Mutating a nanobody against a thioredoxin-like fold domain-containing protein

The starting design is a nanobody whose three binding loops, CDR1 to CDR3, sit mainly against the helices of its target, a thioredoxin-like fold domain-containing protein. All structures and changes in binding described here are computed, not measured.

Target sequence: MPLLLSLPAFAAELVMYTRNGCPFCLRFEREVAPVYAKTREGKAAPLRRIDLPAGGVRGEGLREPVIATPTFVLVEEGEEVGRITGYLNDDMFWGLLGRLVAVIETPDQVQRSGTQTQ

Starting nanobody: QVQLVESGGGLVRTGGSLRLSCAASGSISGIIFWKWYRQAPGLQREWIATITRGGFVAYASSVEGRFTGSRENEETVYLYLNNLEPEDTAVYYCEVFSKADEEYYWGQGTQVTVSS

Structure prediction before any mutation:
């Protein structure tokens, strides 16, 4: 019996590259992480934490190397859609995150608005 | 717990400008970001801008350079719409997220109509 011809479930994540003792990583964990999953952004792109190895990470779907913590990479189907490098404060994080996640939430809407597919 | 009222919409010609306002009342101290969306008939809502408590603003690429968001104070944000085109015709909605309530709130929207 053939399976339905549905595409695999689309999954996005926000990958946080982090380290023990990183002061801005700890600030993010205190200021943003507790409410992140309650926001539309957090539901669209659940947070996943990865310890950044010495020397950083290259390739593996990344547009650029990751060499600092924290770095937040929005990943869709294993490929980087965009990133936020560093964490200054929650204010800037929410603004930048909203822009990144809006891209993945509305790709069909952009095409359906007729600017590209009329 | 939070009520929002959008205003400032109307009819303008192509190339015209408008200033939209979103005023919040109620338990507003928990608001951490404001969003502007628009919805044209038959289309899904489109994100336009995010304005944070500290006044940081991010824009959708479709409006960047033409629209400007700003925060007036704790209860009011604006969206300045410049160089309007007929494709900007939509109901414009304001949304907030309250960290304290862990909830979203919407206004009723304000109609913007751009004529050729």
């Amino acid at each position: 019996m053939p399976l339905l011809l549905s595409l695999p479930a689309f999954a996005a994540e926000l990958v946080m590259y982090t380290r023990n003792g990183c002061p801005f990583c700890l600030r993010f964990e205190r200021e943003v992480a507790p409410v992140y999953a309650k926001t539309r952004e957090g539901k669209a792109a659940p947070l996943r934490r990865i310890d950044l190895p010495a020397g950083g990470v290259r390739g593996e779907g990344l547009r650029e190397p990751v060499i600092a913590t924290p770095t937040f990479v929005l990943v869709e189907e294993g490929e980087e859609v965009g990133r936020i490098t560093g964490y200054l404060n929650d204010d800037m994080f929410w603004g930048l995150l909203g822009r990144l996640v809006a891209v993945i939430e509305t790709p069909d809407q952009v095409q359906r608005s007729g600017t590209q597919t009329q | 717990q939070v009520q929002l009222v959008e205003s400032g919409g109307g009819l303008v010609r192509t190339g015209g400008s408008l200033r939209l306002s979103c005023a919040a009342s109620g338990s507003i101290s928990g608001i951490i970001f404001w969003k502007w969306y628009r919805q044209a008939p038959g289309l899904q809502r489109e994100w336009i801008a995010t304005i944070t408590r500290g006044g940081f603003v991010a824009y959708a690429s479709s409006v960047e350079g033409r629209f400007t968001g700003s925060r007036e104070n704790e209860e009011t944000v604006y969206l300045y719409l410049n160089n309007l085109e007929p494709e900007d015709t939509a109901v414009y909605y304001c949304e907030v997220f309250s960290k304290a309530d862990e909830e979203y709130y919407w206004g009723q929207g304000t109609q913007v109509t751009v004529s050729s």

CDR2 lies along the target helix bearing Asp91 and Trp94, CDR3 faces the target stretch from Val35 to Arg40, and CDR1 reaches both target Trp94 and Glu41. Numbering runs sequentially along each chain and follows no antibody scheme. Residues are the nanobody's unless assigned to the target. Each trial mutates the current lead, the best design so far.

Trial 1 puts asparagine in place of Glu95, which forms a salt bridge with target Arg40, and tyrosine in place of Phe97, which rests against target Val35, Lys38 and Thr39. If these CDR3 mutations go ahead, the current lead is predicted to remain by far the better binder. The variant cannot be placed reliably, perhaps because neutral asparagine forfeits the charge pair.

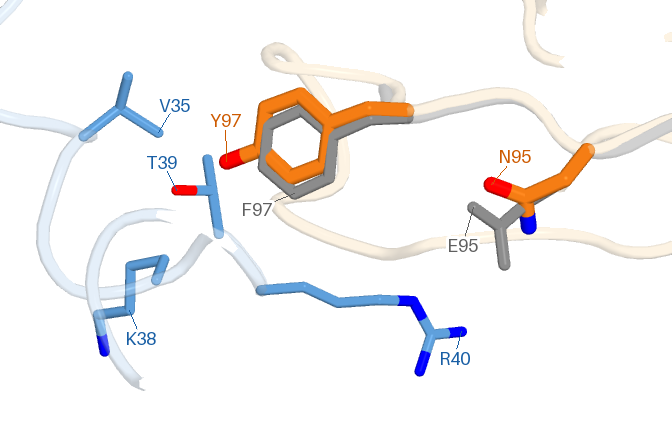
Tyr97 and Asn95 overlaid on the earlier pose near target Thr39 and Arg40, with old side chains gray, new ones orange and target residues blue. These views use one predicted model apiece and draw its polar contacts as dashes; the text counts only contacts that most of the models share.

Trial 2 puts isoleucine in place of Thr52, aspartate in place of Glu102 and asparagine in place of Tyr104. The originals make polar bonds to target Asp91, Lys38 and the Arg40 backbone, respectively. In this variant, predicted recognition is far poorer than in the current lead. No dependable pose emerges; losing a hydroxyl and shortening two side chains could all contribute.

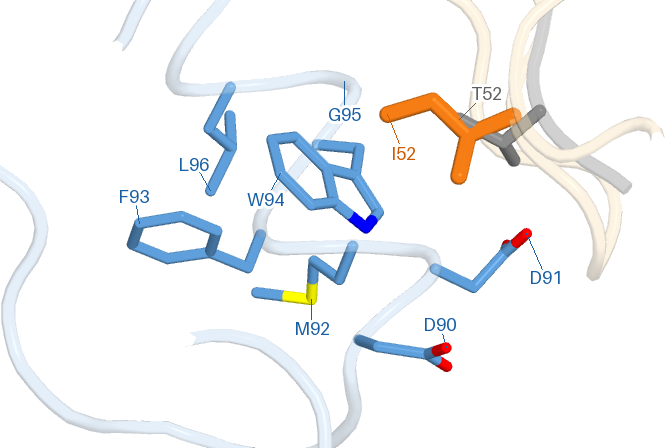
Ile52 overlaid on the earlier pose, near target Asp91 and Trp94.

Trial 3 tries leucine in place of Thr52 and tyrosine in place of Arg53, CDR2 residues that both hydrogen-bond to target Asp91. From what the model says, the pair likely diminishes binding greatly. The pose is uncertain, but greasier side chains may suit this acidic spot poorly.

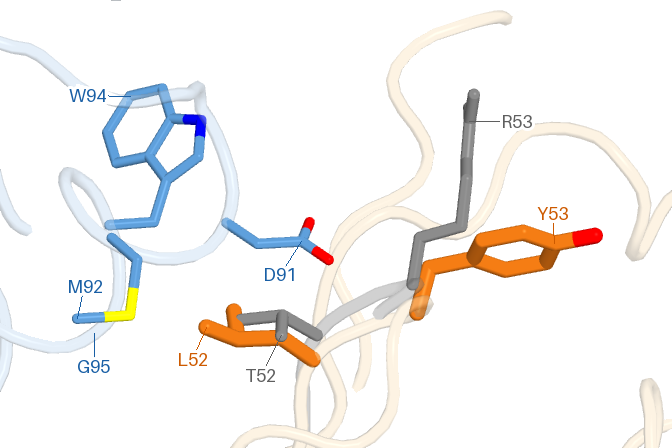
Leu52 and Tyr53 near target Asp91 and Trp94.

Trial 4 has arginine in place of Phe33, which touches target Trp94, and methionine in place of Phe56, which covers target Met92, Gly95 and Leu96. The thing to know about these mutations is that they weaken the predicted interaction. The nanobody shifts, Arg33 pairs with target Glu41, and Met56 loses target Gly95. The new salt bridge apparently cannot repay the loss of two rings.

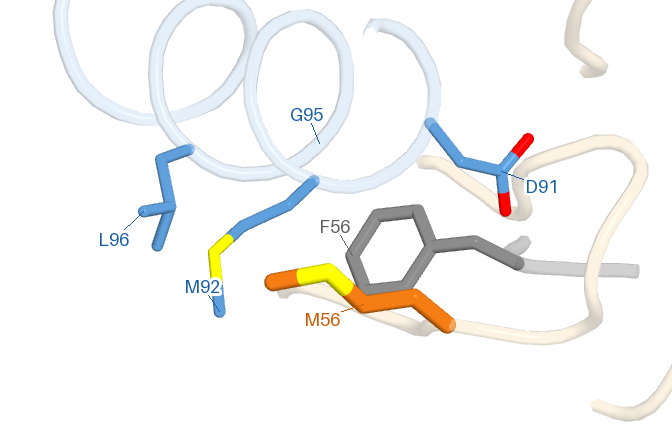
Met56 near target Met92, Gly95 and Leu96.

Trial 5 puts leucine in place of Phe33 and tyrosine in place of Thr52, both neighbors of target Trp94. What this does to predicted binding is leave it about as is, so the current lead stays. In a shifted pose, Leu33 touches target Thr39, Glu41 and Trp94, while Tyr52 hydrogen-bonds to that glutamate. These gains may offset hydrogen bonds lost at target Asp91.

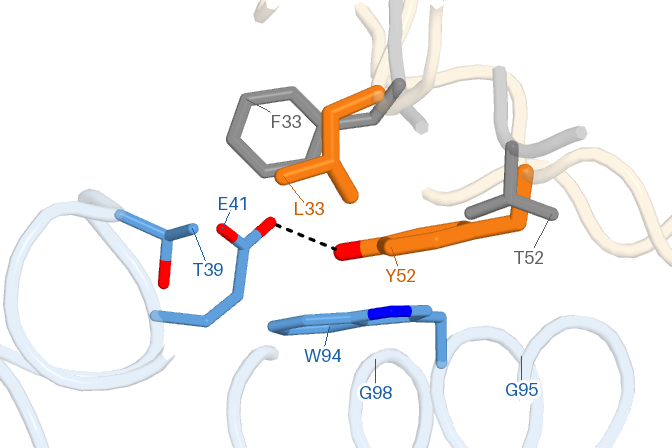
Tyr52 and Leu33 near target Glu41 and Trp94, with the old binder overlaid on the new pose.

Trial 6 places glutamine in place of Glu95 and aspartate in place of Glu102, the salt-bridge partners of target Arg40 and Lys38. If these go ahead, the current lead is expected to be much the better binder. The variant has no trustworthy pose, suggesting that CDR3 depends on the charge or reach of these acids.

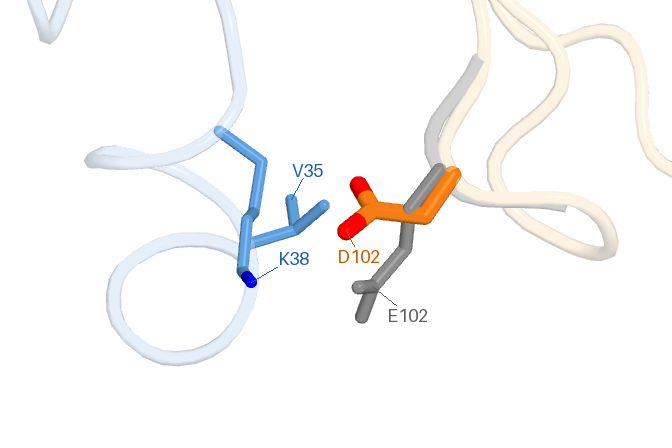
Asp102 overlaid on the earlier pose, near target Val35 and Lys38.

Trial 7 puts tyrosine in place of Phe97, which meets target Val35, Lys38 and Thr39, and aspartate in place of Ser98, which has no lasting contact. In this variant, predicted recognition is improved, and it becomes the current lead. Tyr97 keeps only target Thr39 and Asp98 finds no steady partner, so local contacts do not explain the gain. The pose shifts, however, and framework Tyr37 now hydrogen-bonds to target Arg40.

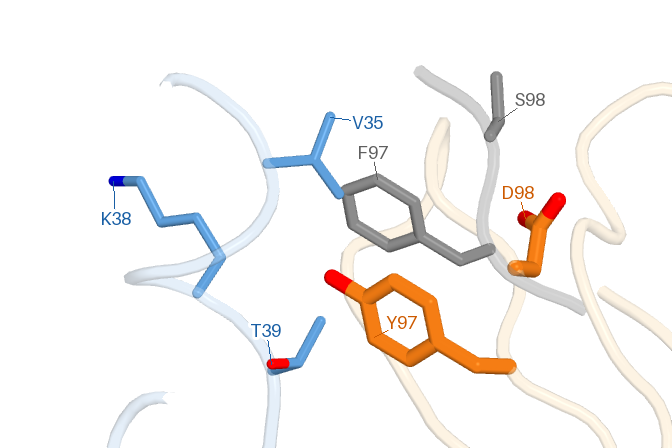
Tyr97 and Asp98 with target Val35, Lys38 and Thr39.

Trial 8 brings histidine in place of Phe33, tryptophan in place of Thr50 and tyrosine in place of Phe56. The phenylalanines lean on the helix carrying target Trp94, which Thr50 only grazes. From what the model says, the trio likely enhances binding, and all three carry forward. The nanobody resettles with Trp50 against target Glu41, Trp94 and Gly98, hydrogen-bonding to the Trp94 backbone. Tyr56 covers target Asp91, Met92 and Gly95, while His33 makes little contact. Glycine leaves room on a helix surface, which a large ring plausibly fills, though no mutation is tested alone.

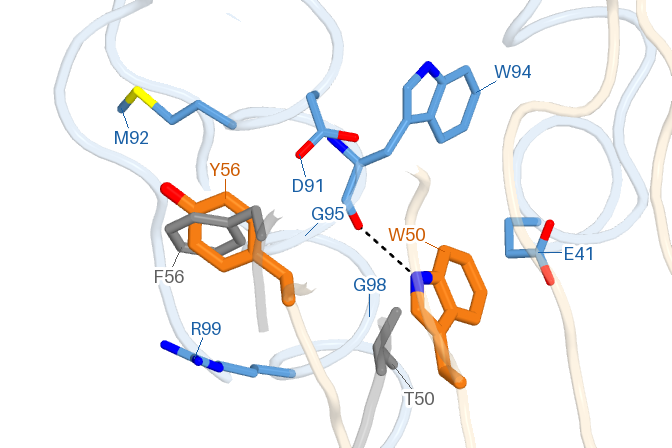
Tyr56 and Trp50 near target Met92, Trp94 and Gly98.

Trial 9 puts leucine in place of Trp50, which lies against that helix, and aspartate in place of Gly54, whose backbone bonds to target Asp91. The thing to know is that the modelled interaction weakens sharply. No reliable pose results. Leucine lacks the ring's hydrogen-bond donor, and the new acid may repel target Asp91.

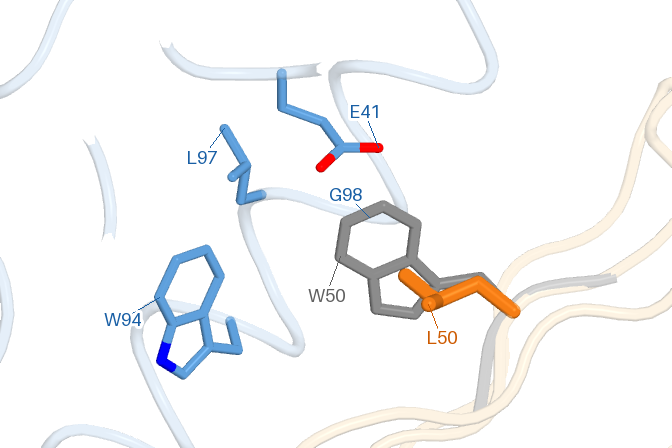
Leu50 overlaid on the earlier pose, near target Trp94 and Gly98.

Trial 10 has glycine in place of Ile32, which touches target Trp94, and leucine in place of Tyr104, which lies against target Arg40 and bonds to its backbone. What this does to predicted binding is weaken it greatly. The placement becomes uncertain, possibly because both target patches lose packing at once.

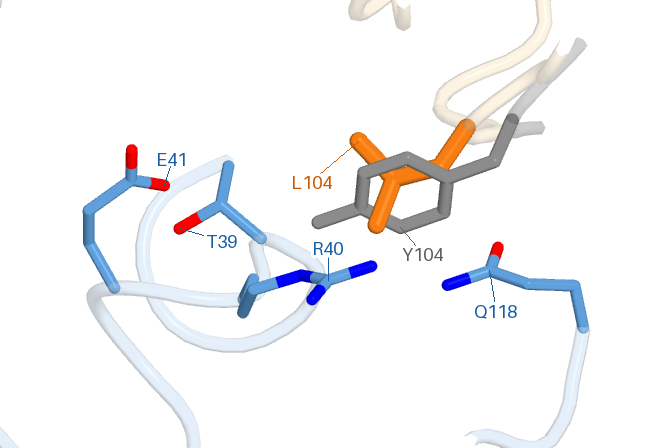
Leu104 near target Thr39, Arg40 and Glu41.

Trial 11 tries threonine in place of Trp50, a partner of target Trp94, and serine in place of Arg53, now salt-bridged to target Asp90. If these go ahead, the current lead is predicted to bind far better than the variant. With no credible pose, lost bulk and lost charge both remain possible causes.

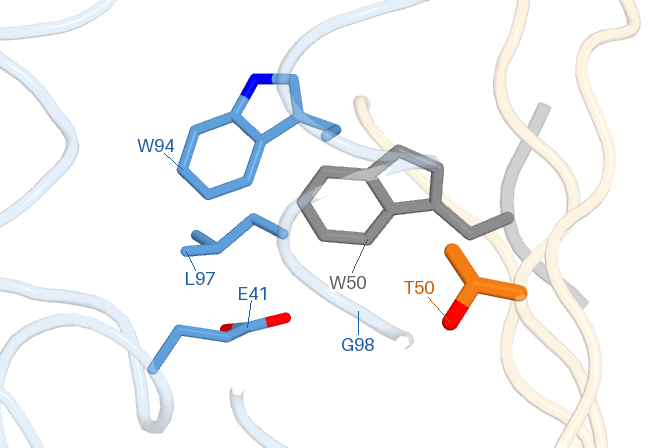
Thr50 near target Glu41, Trp94 and Gly98.

Trial 12 again puts threonine in place of Trp50, with leucine in place of Tyr97, which rests on target Thr39. In this variant, computed recognition is far poorer than in the current lead. The pose is unresolved, and the smaller side chains may leave gaps where the rings sat.

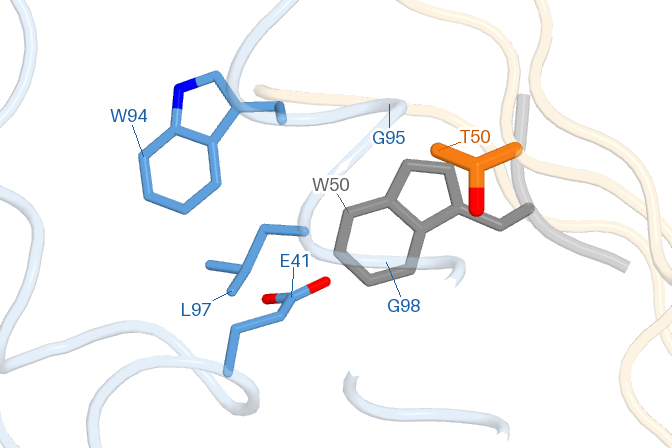
Thr50 near target Trp94, Gly95 and Gly98.

Trial 13 puts serine in place of Gly54, bonded to target Asp91, and asparagine in place of Tyr97, beside target Thr39. From what the model says, this likely diminishes binding severely. There is no dependable structure, but serine could constrain the CDR2 turn, and asparagine offers less packing surface.

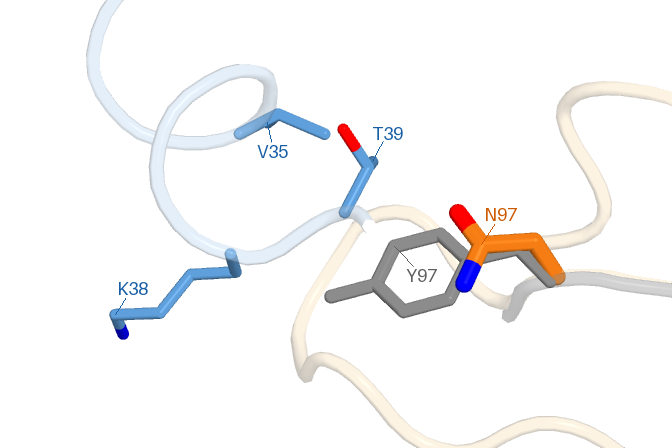
Asn97 overlaid on the earlier pose, near target Lys38 and Thr39.

Trial 14 restores threonine in place of Trp50 and phenylalanine in place of both Tyr56 and Tyr97, residues touching target Gly98, Met92 and Thr39, respectively. The thing to know is that the predicted interaction is much weaker. Thr50 only brushes target Gly95, Phe56 keeps just that glycine, and Phe97 meets target Lys38 and Thr39. Thinner coverage by CDR2 is a plausible cause.

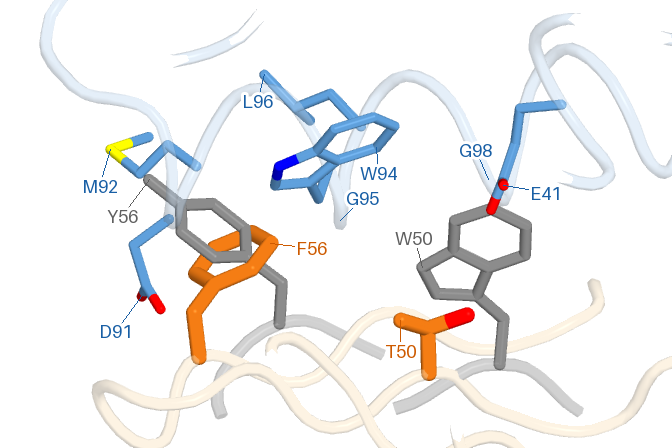
Phe56 and Thr50 near target Met92, Trp94 and Gly95.

Trial 15 puts threonine in place of Ile28, which has no stable contact, and phenylalanine in place of His33, which skims target Glu41 and Trp94. What these CDR1 mutations do to predicted binding is strengthen it, making this the current lead. Phe33 settles against target Trp94, Tyr104 gains target Thr39 and Glu41, and Trp106 reaches target Thr115. Better aromatic packing may be responsible, though Thr28, still without a partner, could act indirectly.

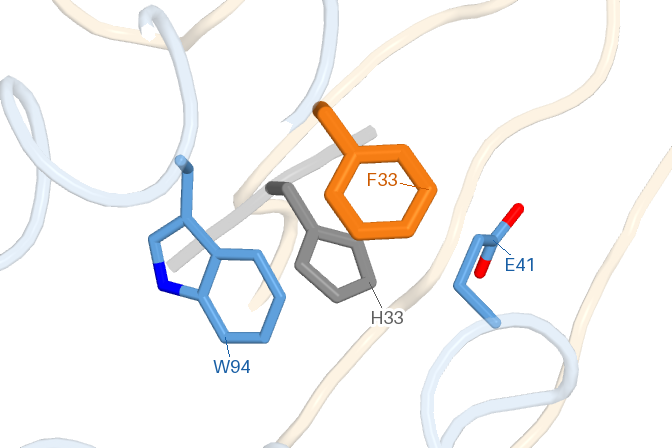
Phe33 near target Glu41 and Trp94.

Trial 16 has tyrosine in place of Lys35 and glutamine in place of Glu102, which form salt bridges with target Glu41 and Lys38. If these go ahead, the current lead is expected to remain far superior. The variant finds no reliable pose. Losing both bridges probably outweighs any relief of repulsion between Lys35 and target Arg40.

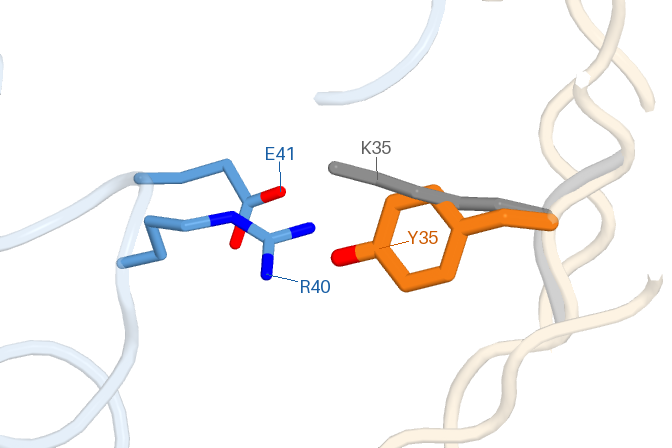
Tyr35 overlaid on the earlier pose, near target Arg40 and Glu41.

Trial 17 puts glutamate in place of Val57, which grazes target Arg99, and glycine in place of Tyr97, which contacts target Thr39. In this variant, predicted recognition is far poorer. Glu57 still hardly reaches the arginine, and Gly97 holds no contact, so the missing ring is the likelier cause.

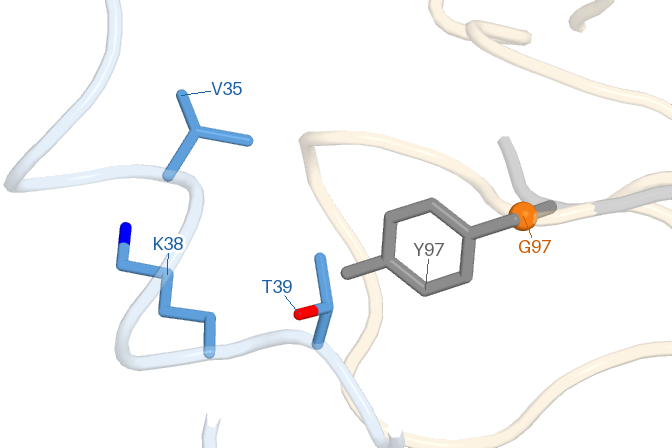
Gly97 with target Val35, Lys38 and Thr39.

Trial 18 tries glutamate in place of Arg53, whose backbone bonds to target Asp91, and leucine in place of Tyr105, which brushes target Thr115. From what the model says, this likely diminishes binding. The backbone bond survives, and Leu105 meets target Thr115 and Thr117. An acid near target Asp90 and Asp91 may cost more than that packing returns.

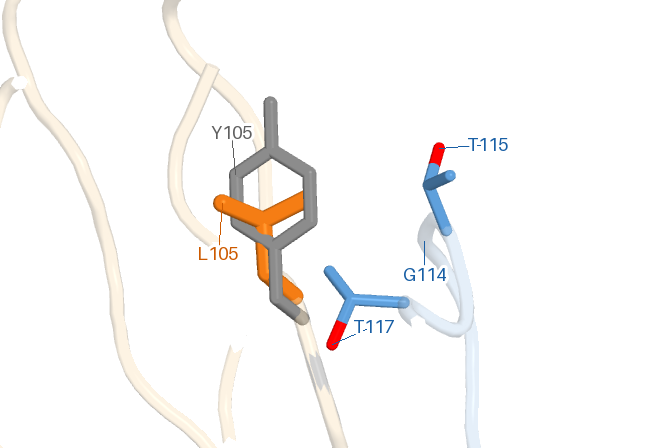
Leu105 near target Gly114, Thr115 and Thr117.

Trial 19 puts phenylalanine in place of Ile32, beside target Trp94, and tyrosine in place of Gly54, bonded to target Asp91. The thing to know is that the modelled interaction weakens. Phe32 adds target Val35 and Tyr54 presses against target Asp91, but Trp50 loses its hydrogen bond. The extra bulk may disturb the existing fit.

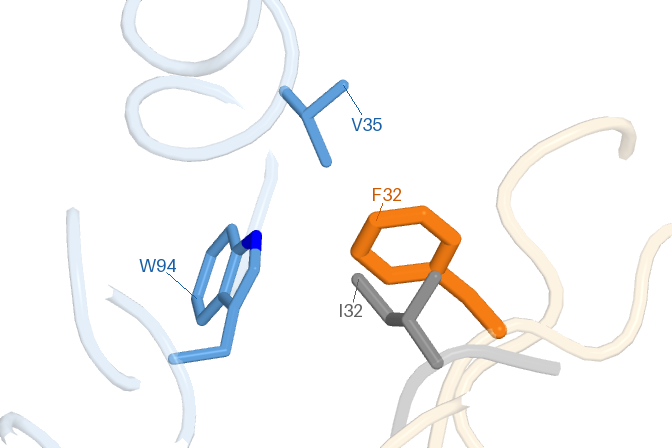
Phe32 near target Val35 and Trp94.

The best design overall comes from trial 15 and is predicted to bind far better than the start, with a confidently modelled interface. It carries Thr28, Trp50, Tyr56, Tyr97 and Asp98, with the original Phe33 restored.

Final nanobody: QVQLVESGGGLVRTGGSLRLSCAASGSTSGIIFWKWYRQAPGLQREWIAWITRGGYVAYASSVEGRFTGSRENEETVYLYLNNLEPEDTAVYYCEVYDKADEEYYWGQGTQVTVSS

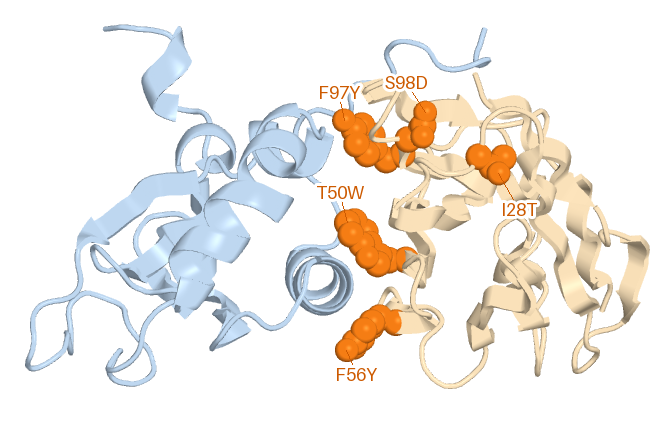
The final complex, target pale blue and nanobody pale orange, with side chains that differ from the start as orange spheres.

The predictions favor a binder that covers one target helix with broad rings: Trp50 beside target Trp94 and Gly98, and Tyr56 over target Met92 and Gly95, supported by hydrophobic Ile32 and Phe33. Target Asp91 is held by the Thr52 hydroxyl and the backbone of Arg53 and Gly54. On the charged patch, they favor Lys35, Glu95 and Glu102 opposite target Glu41, Arg40 and Lys38, with aromatic residues at nanobody positions 97 and 104.

Because every trial combines mutations, these individual preferences are inferences. Together, the predictions argue against shrinking the rings at nanobody positions 50, 97 and 104, neutralizing the salt-bridge partners, enlarging Gly54, or placing acids next to target Asp90 and Asp91.